Scientist: The target is the Internal (Core) protein.

Target sequence: MYIRKATEPDVHYFLWHLSADDVNECKANYGSTVGLSERLLKHLSPSSVVLTNGVGEVFAYGGNQGDNVWFLTSGLVYNLGPKEKREFIKRISEYRDLMLDQYGTIWNYVWSGNKSHIKFLKLLGAKFHDDWTISPVTGERFQLFTISKEVNRVRAN

Starting binder sequence: SKRSDDDERRERVRRREDMLELARDVLDVLERRYPHHPEIRRIVKRMRRIVDEAEAVIKDNDGFNELVDILNALMSKIRPLLKKL

Folding the sequences together gives this model.
Amino acid sequence: MYIRKATEPDVHYFLWHLSADDVNECKANYGSTVGLSERLLKHLSPSSVVLTNGVGEVFAYGGNQGDNVWFLTSGLVYNLGPKEKREFIKRISEYRDLMLDQYGTIWNYVWSGNKSHIKFLKLLGAKFHDDWTISPVTGERFQLFTISKEVNRVRAN
Amino acid sequence: SKRSDDDERRERVRRREDMLELARDVLDVLERRYPHHPEIRRIVKRMRRIVDEAEAVIKDNDGFNELVDILNALMSKIRPLLKKL
Repeated sequence: MYIRKATEPDVHYFLWHLSADDVNECKANYGSTVGLSERLLKHLSPSSVVLTNGVGEVFAYGGNQGDNVWFLTSGLVYNLGPKEKREFIKRISEYRDLMLDQYGTIWNYVWSGNKSHIKFLKLLGAKFHDDWTISPVTGERFQLFTISKEVNRVRAN
Repeated sequence: SKRSDDDERRERVRRREDMLELARDVLDVLERRYPHHPEIRRIVKRMRRIVDEAEAVIKDNDGFNELVDILNALMSKIRPLLKKL
């Protein structure tokens, strides 16, 4: 698996396989998935990336606007064996470290109901803060998280 | 438990509804962005019919899953067409 610049075909393919948890988060934010494809195409920029393999499968789609970093996950990740899941985590961790080298601290908001994503963010070293936003459409709550260089230090096993 | 089984069935149907809603959104965008590509248009038109069929059998696990497998195969056919630009 490797990270490369995203292209428009990647966005179409990725959305076709969007994870159920990220579908639910989209609904928590916007009330439905209507218009999601156009919104993600509008976010396609020179800094947009995909995590892919040698046969063109797309497992994650993400990017940044400065220190505001975001990633979405494909449902294809659920079919990965243990070795491939470790490689997925490794590549996302490398991207995190690249962003931390540039910005020091990165951040986003996560839907409080997206338990799998919150667990993954904690694995990546995220800290969660008492800073919330509310979707004006749904009333659902989104929580601020940050990841900083201090959290990336190797822990004793 | 009976309540746990009913919750699982409702959640499964909801996930299938969400899948089909997102599928229609993707197909709508493909049609709008590639209106003059006859092969993409033909495949998208076939996929829309299969999405409608999948909705009609949304509670039939085997029927729904078979139609989703066909949809995934058709989407895989679209991917190289998009790369040829």

All the structures and binding effects we discuss are computed rather than measured.

Give a verdict on the binder replacement Leu71→Gly: tighter, looser or the same predicted binding?

Colleague: Tighter, by prediction, so this variant becomes the parent for the next comparison. Leu71, in the third helix, rests against target Trp16, which glycine hardly reaches. Removing bulk may let the helices settle differently, though the contacts don't establish that.

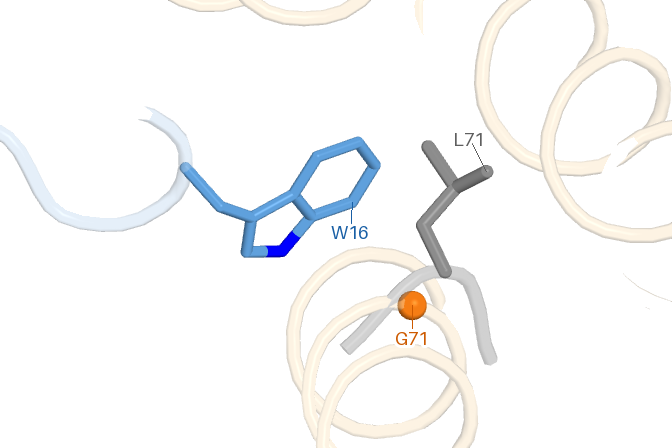
Leu71→Gly beside target Trp16, with the old side chain gray, the new one orange and target residues blue. Here and below, any dashes link polar atoms that lie close in one sampled model; the discussion ignores those that don't recur across predictions.

Scientist: Does Asn72→Asp compromise binding relative to the parent?

Colleague: Yes, it is predicted to. Both side chains hydrogen-bond to target Trp16 and lie against His17, so the local contacts don't explain the loss, despite the added charge.

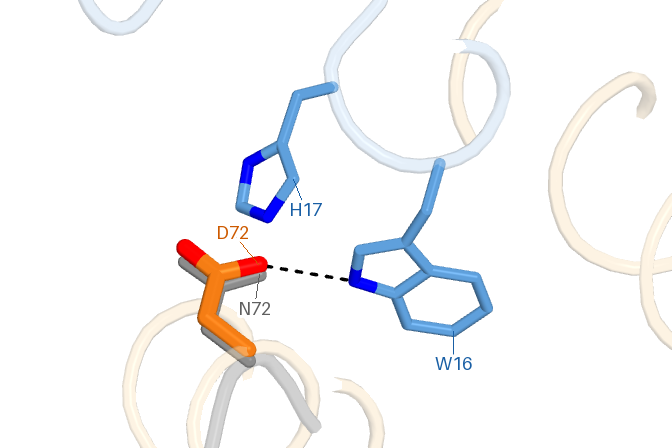
Asn72→Asp with target Trp16 and His17.

Scientist: Say we engineer in Asp25→His. Gain, loss or no real change?

Colleague: A predicted loss. Asp25, in the first helix, hydrogen-bonds to the backbone and side chain of target Ser37. Histidine only grazes Thr33 and Ser37, probably because its ring cannot reproduce that bonding geometry.

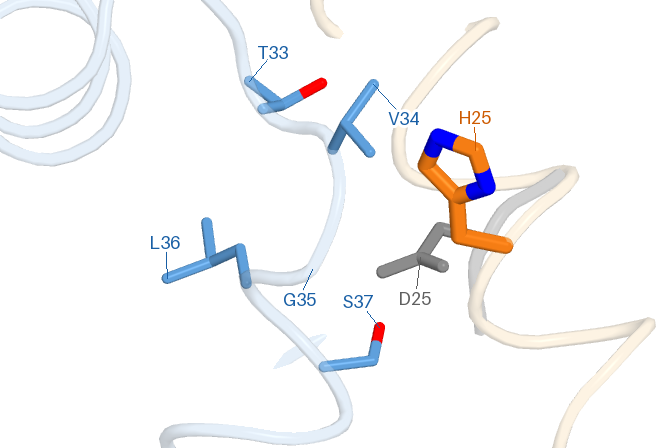
Asp25→His along target residues Thr33 to Ser37.

Scientist: What is the verdict on Val26→Gln + Tyr34→Glu?

Colleague: Looser in the model. Gln26 keeps valine's contact with target Leu15 and Trp16 and adds hydrogen bonds to their backbone. In the binder's loop, Glu34 loses tyrosine's hydrogen bond to target Glu8. Burying a polar amide or bringing an acid toward Glu8 could each be costly.

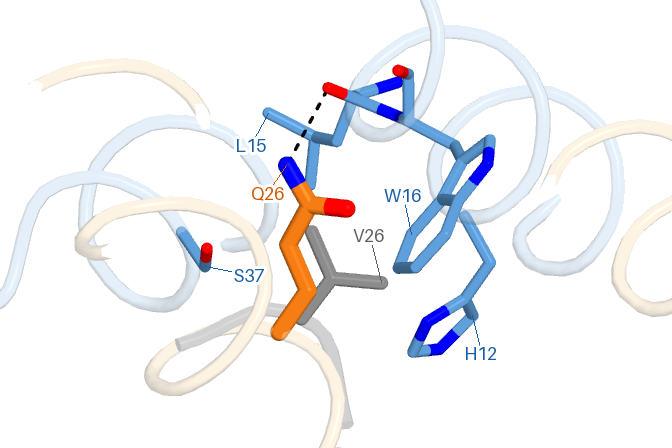
Val26→Gln near target His12, Leu15 and Trp16.

Scientist: Does Asn72→Phe compromise binding?

Colleague: Yes, the predicted loss is large. Phenylalanine still lies against target Trp16 and His17, but cannot make asparagine's hydrogen bond to Trp16. This spot seems to suit a small polar group better than a bulky ring.

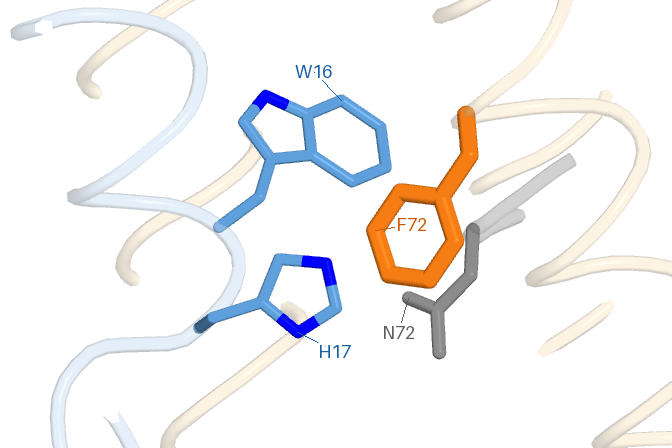
Asn72→Phe with target Trp16 and His17.

Scientist: Suppose we introduce Val29→Asp + Arg32→His. Gain or loss, if either?

Colleague: A large computed loss. Val29 sits against target Ser37 and Glu38; aspartate contacts His12 and hydrogen-bonds to Ser37. His32 gives up arginine's salt bridge to Glu38. Together they add negative charge and remove positive charge near that acid, a plausible cause, but their shares are unknown.

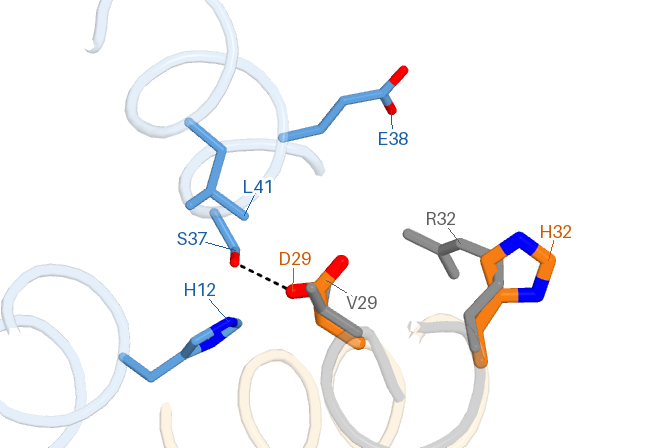
Val29→Asp + Arg32→His near target His12, Ser37 and Glu38.

Scientist: Tighter, looser or the same with Leu30→Ser?

Colleague: About the same, as modelled, and the parent stays. Leucine leans on target His12, while serine hydrogen-bonds to it. Histidine can accept either kind of partner, so one interaction may offset the other.

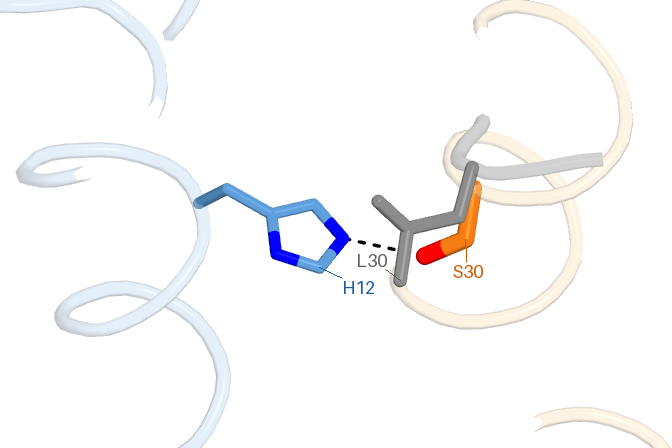
Leu30→Ser beside target His12.

Scientist: Does Val51→Ala weaken binding?

Colleague: No, it is predicted to match the parent, which we keep. Val51, in the second helix, only brushes target Trp16, so there seems little to lose when alanine falls short of it.

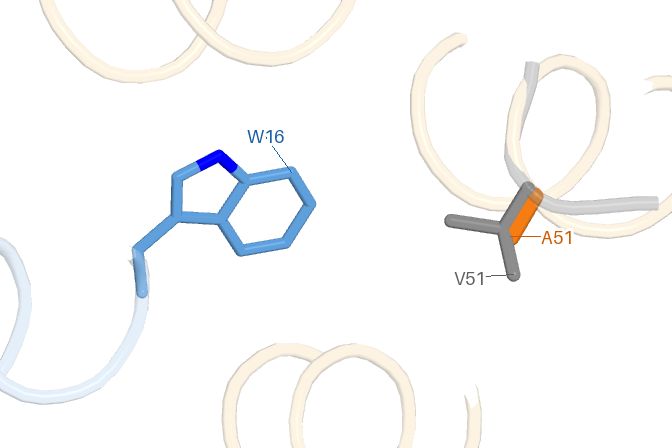
Val51→Ala near target Trp16.

Scientist: Say we make Val29→Ser + Leu30→Ile. What changes?

Colleague: We get a predicted gain, and both replacements enter the parent. Ser29 trades valine's nonpolar contact with target Ser37 and Glu38 for hydrogen bonds to His12 and Glu38. Ile30 meets His12 as leucine does. A neutral hydroxyl plausibly suits these polar neighbors, but neither replacement appears alone, so the credit goes to the pair.

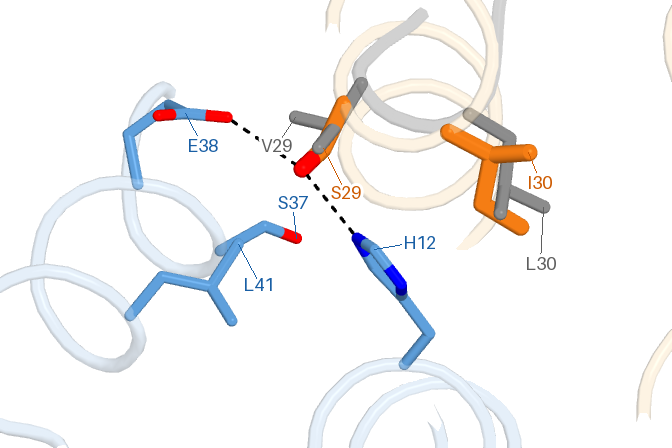
Val29→Ser + Leu30→Ile near target His12, Ser37 and Glu38.

Scientist: Your verdict on Arg79→Tyr?

Colleague: Tighter, by prediction, and it is carried forward. Arg79, in the third helix, forms a salt bridge with target Asp10 but sits near the target's positive Arg4. Tyrosine hydrogen-bonds to both and fits against Pro9, Asp10, Tyr13 and Gly56. Relieving the repulsion and adding a ring probably outweigh losing the salt bridge and a hydrogen bond to the Gly56 backbone.

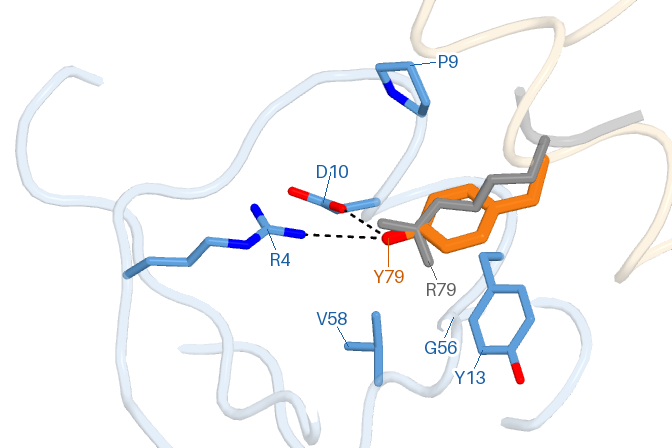
Arg79→Tyr among target Arg4, Pro9, Asp10, Tyr13 and Gly56.

Scientist: Does Val26→Ala + Ser76→Tyr compromise binding?

Colleague: Yes, severely in the model. Val26 nestles among target His12, Leu15 and Trp16, whereas alanine just skims Leu15 and Ser37. Position 76 makes only glancing contact with target Tyr13, before and after. Lost packing at 26 is the likelier cause, though the tyrosine may contribute.

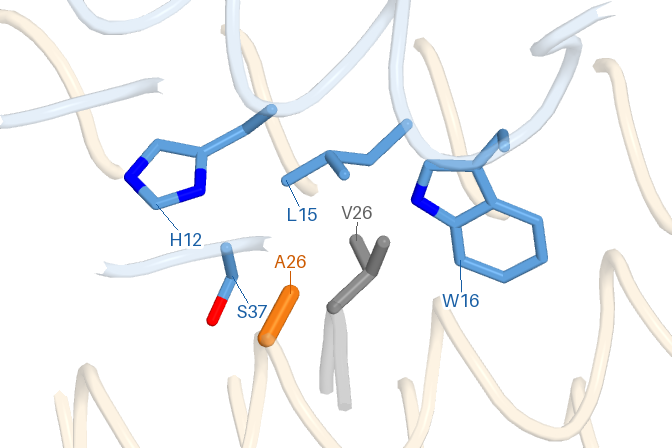
Val26→Ala near target His12, Leu15, Trp16 and Ser37.

Scientist: If we put in Tyr79→His, is it a gain, a loss or neither?

Colleague: No real predicted change, so tyrosine stays. Histidine keeps the contact with target Pro9 and Tyr13 and the hydrogen bond to Asp10, while letting go of Arg4 and Gly56. A polar ring seems to be enough here.

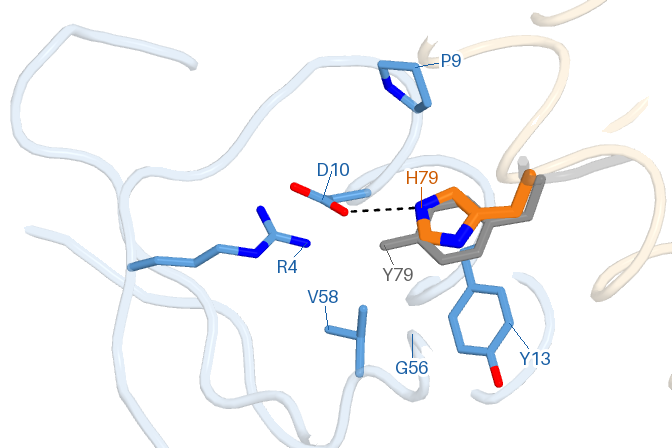
Tyr79→His among target Arg4, Pro9, Asp10, Tyr13 and Gly56.

Scientist: How would you call Leu27→Ala?

Colleague: The same, by computation, leaving the parent in place. Leu27 touches target Trp16 and alanine does not. Binder Ala23, Val26, Met47 and Met75 also surround that ring in the parent, which may make this contact dispensable.

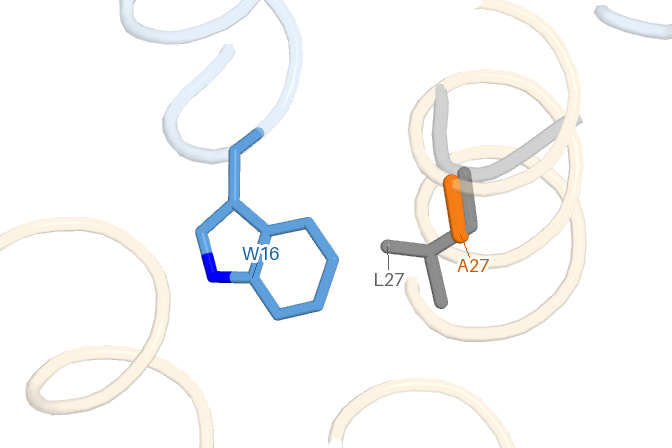
Leu27→Ala near target Trp16.

Scientist: Does Leu27→Val + Asn72→Asp set binding back?

Colleague: No, it is expected to match the parent, and isn't adopted. Val27 draws back to the fringe of target Trp16, while Asp72 keeps the hydrogen bond to Trp16 and the contact with His17. Asp72 alone fares worse in the earlier parent, so its cost apparently depends on context.

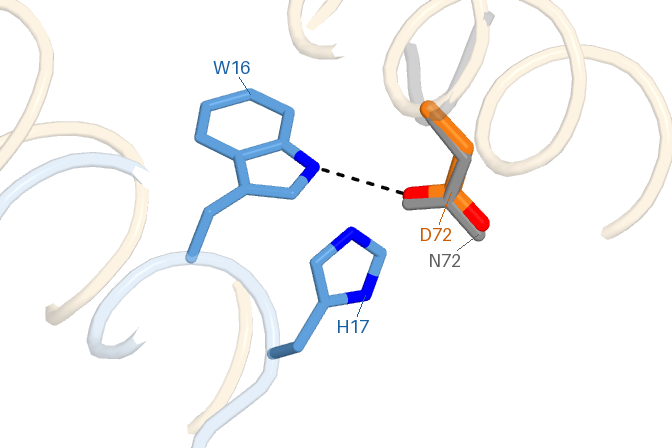
Asn72→Asp with target Trp16 and His17.

Scientist: Say we build in Glu21→Ser. Gain, loss or no change?

Colleague: No real change is predicted, and glutamate stays. Glu21 hydrogen-bonds to target Thr33 and touches Val34, while the shorter serine scarcely reaches Thr33. Bonds to this loop may be worth little if water can substitute for them.

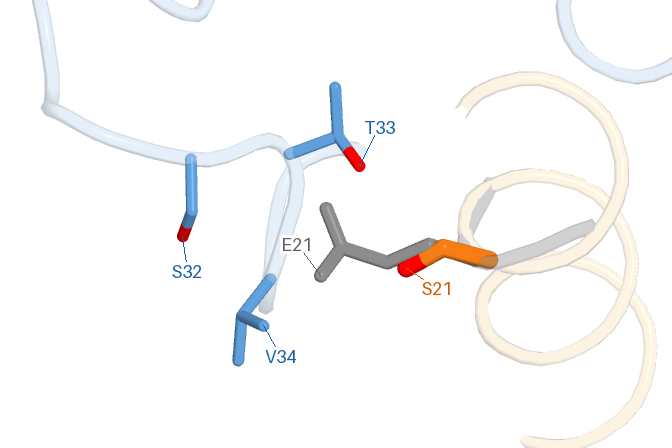
Glu21→Ser beside target Ser32, Thr33 and Val34.

Scientist: Is Arg33→Glu tighter, looser or the same?

Colleague: About the same in the model, so the parent stands. Arg33 forms salt bridges with target Glu8 and Glu38 and touches Leu41. Glutamate loses those, sits near the like-charged Glu8 and hydrogen-bonds to His12. Binder Tyr34 also loses its bond to Glu8. The contacts don't explain why so much is tolerated.

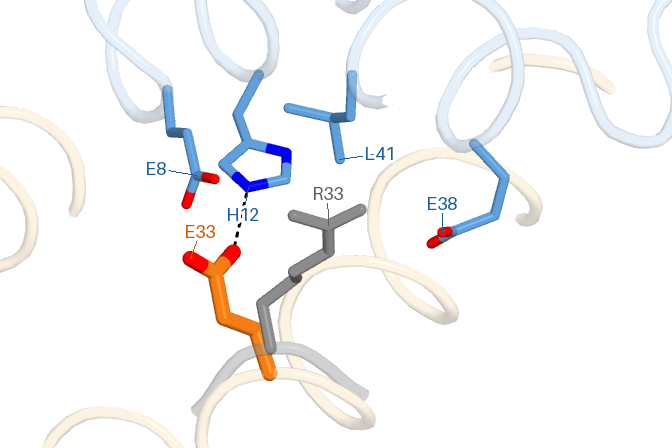
Arg33→Glu among target Glu8, His12, Glu38 and Leu41.

Scientist: Does Val26→Tyr + Tyr34→Phe compromise binding?

Colleague: Yes, the prediction is far worse, with no reliable placement of the binder, so new contacts can't be read. Tyrosine may be too large for valine's niche among target His12, Leu15 and Trp16, and Phe34 lacks the hydroxyl that bonds to target Glu8. Either could contribute.

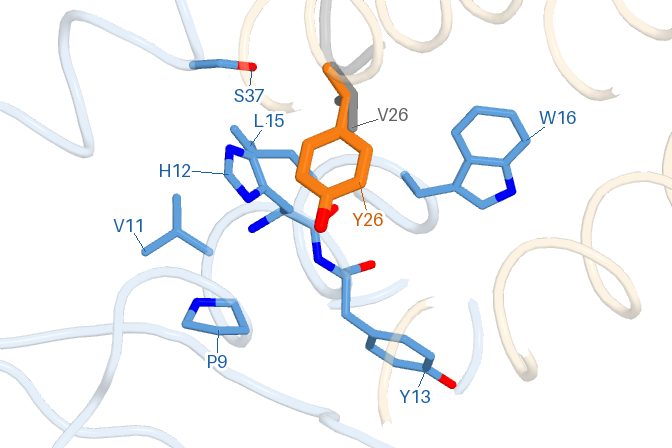
Val26→Tyr laid onto the earlier design's pose, near target His12, Leu15 and Trp16.

Scientist: And if we engineer in Asp25→Gln?

Colleague: No real change in predicted binding, so aspartate stays. Asp25 hydrogen-bonds to the backbone of target Gly35, Leu36 and Ser37, and to the Ser37 side chain. Glutamine bonds to the backbone of Thr33, Leu36 and Ser37, although binder Glu21 loses its hold on that loop. Compared with histidine, this suggests that backbone bonding matters more than charge.

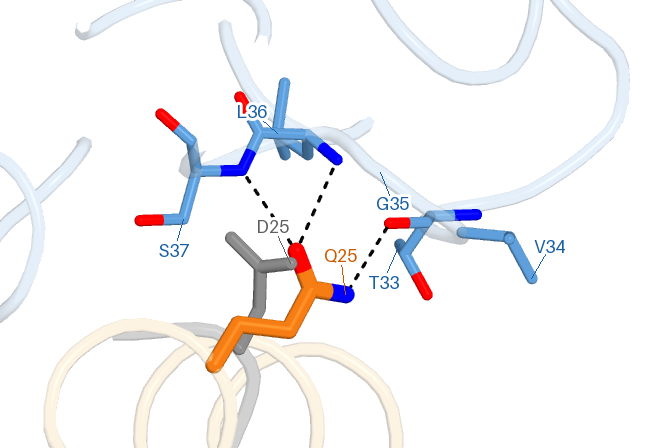
Asp25→Gln along target residues Thr33 to Ser37.

Scientist: Which design is best overall?

Colleague: The one carrying Leu71→Gly + Val29→Ser + Leu30→Ile + Arg79→Tyr. It is predicted to bind far better than the start, with a confidently modelled interface.

Final sequence: SKRSDDDERRERVRRREDMLELARDVLDSIERRYPHHPEIRRIVKRMRRIVDEAEAVIKDNDGFNELVDIGNALMSKIYPLLKKL

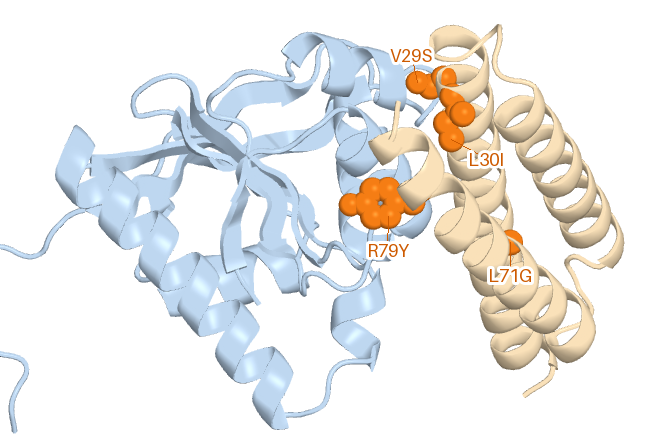
The final complex, with the target pale blue, the binder pale orange and side chains that differ from the start as orange spheres.

Scientist: So what does this target want from a binder?

Colleague: The predictions favor a close fit around target His12, Leu15 and Trp16, flanked by hydrogen bonds. Binder position 26 appears to need a compact nonpolar side chain: every variant replacing its valine fares worse, though each also has a second replacement. Beside Trp16, glycine beats leucine at 71, and 72 favors a small hydrogen-bonding residue, most safely asparagine.

On the flanks, binder position 25 favors aspartate or glutamine, bonding to the target backbone around Ser37. Ser29 and Ile30 do well together by target His12 and Glu38. Position 79 favors tyrosine or histidine, a ring that covers target Pro9 and Tyr13 and bonds to Asp10. Binder positions 21, 27, 33 and 51 tolerate the replacements tried.

The predictions argue against phenylalanine at 72, histidine at 25, arginine at 79 near target Arg4, and combining an acid at 29 with the loss of Arg32's salt bridge to target Glu38.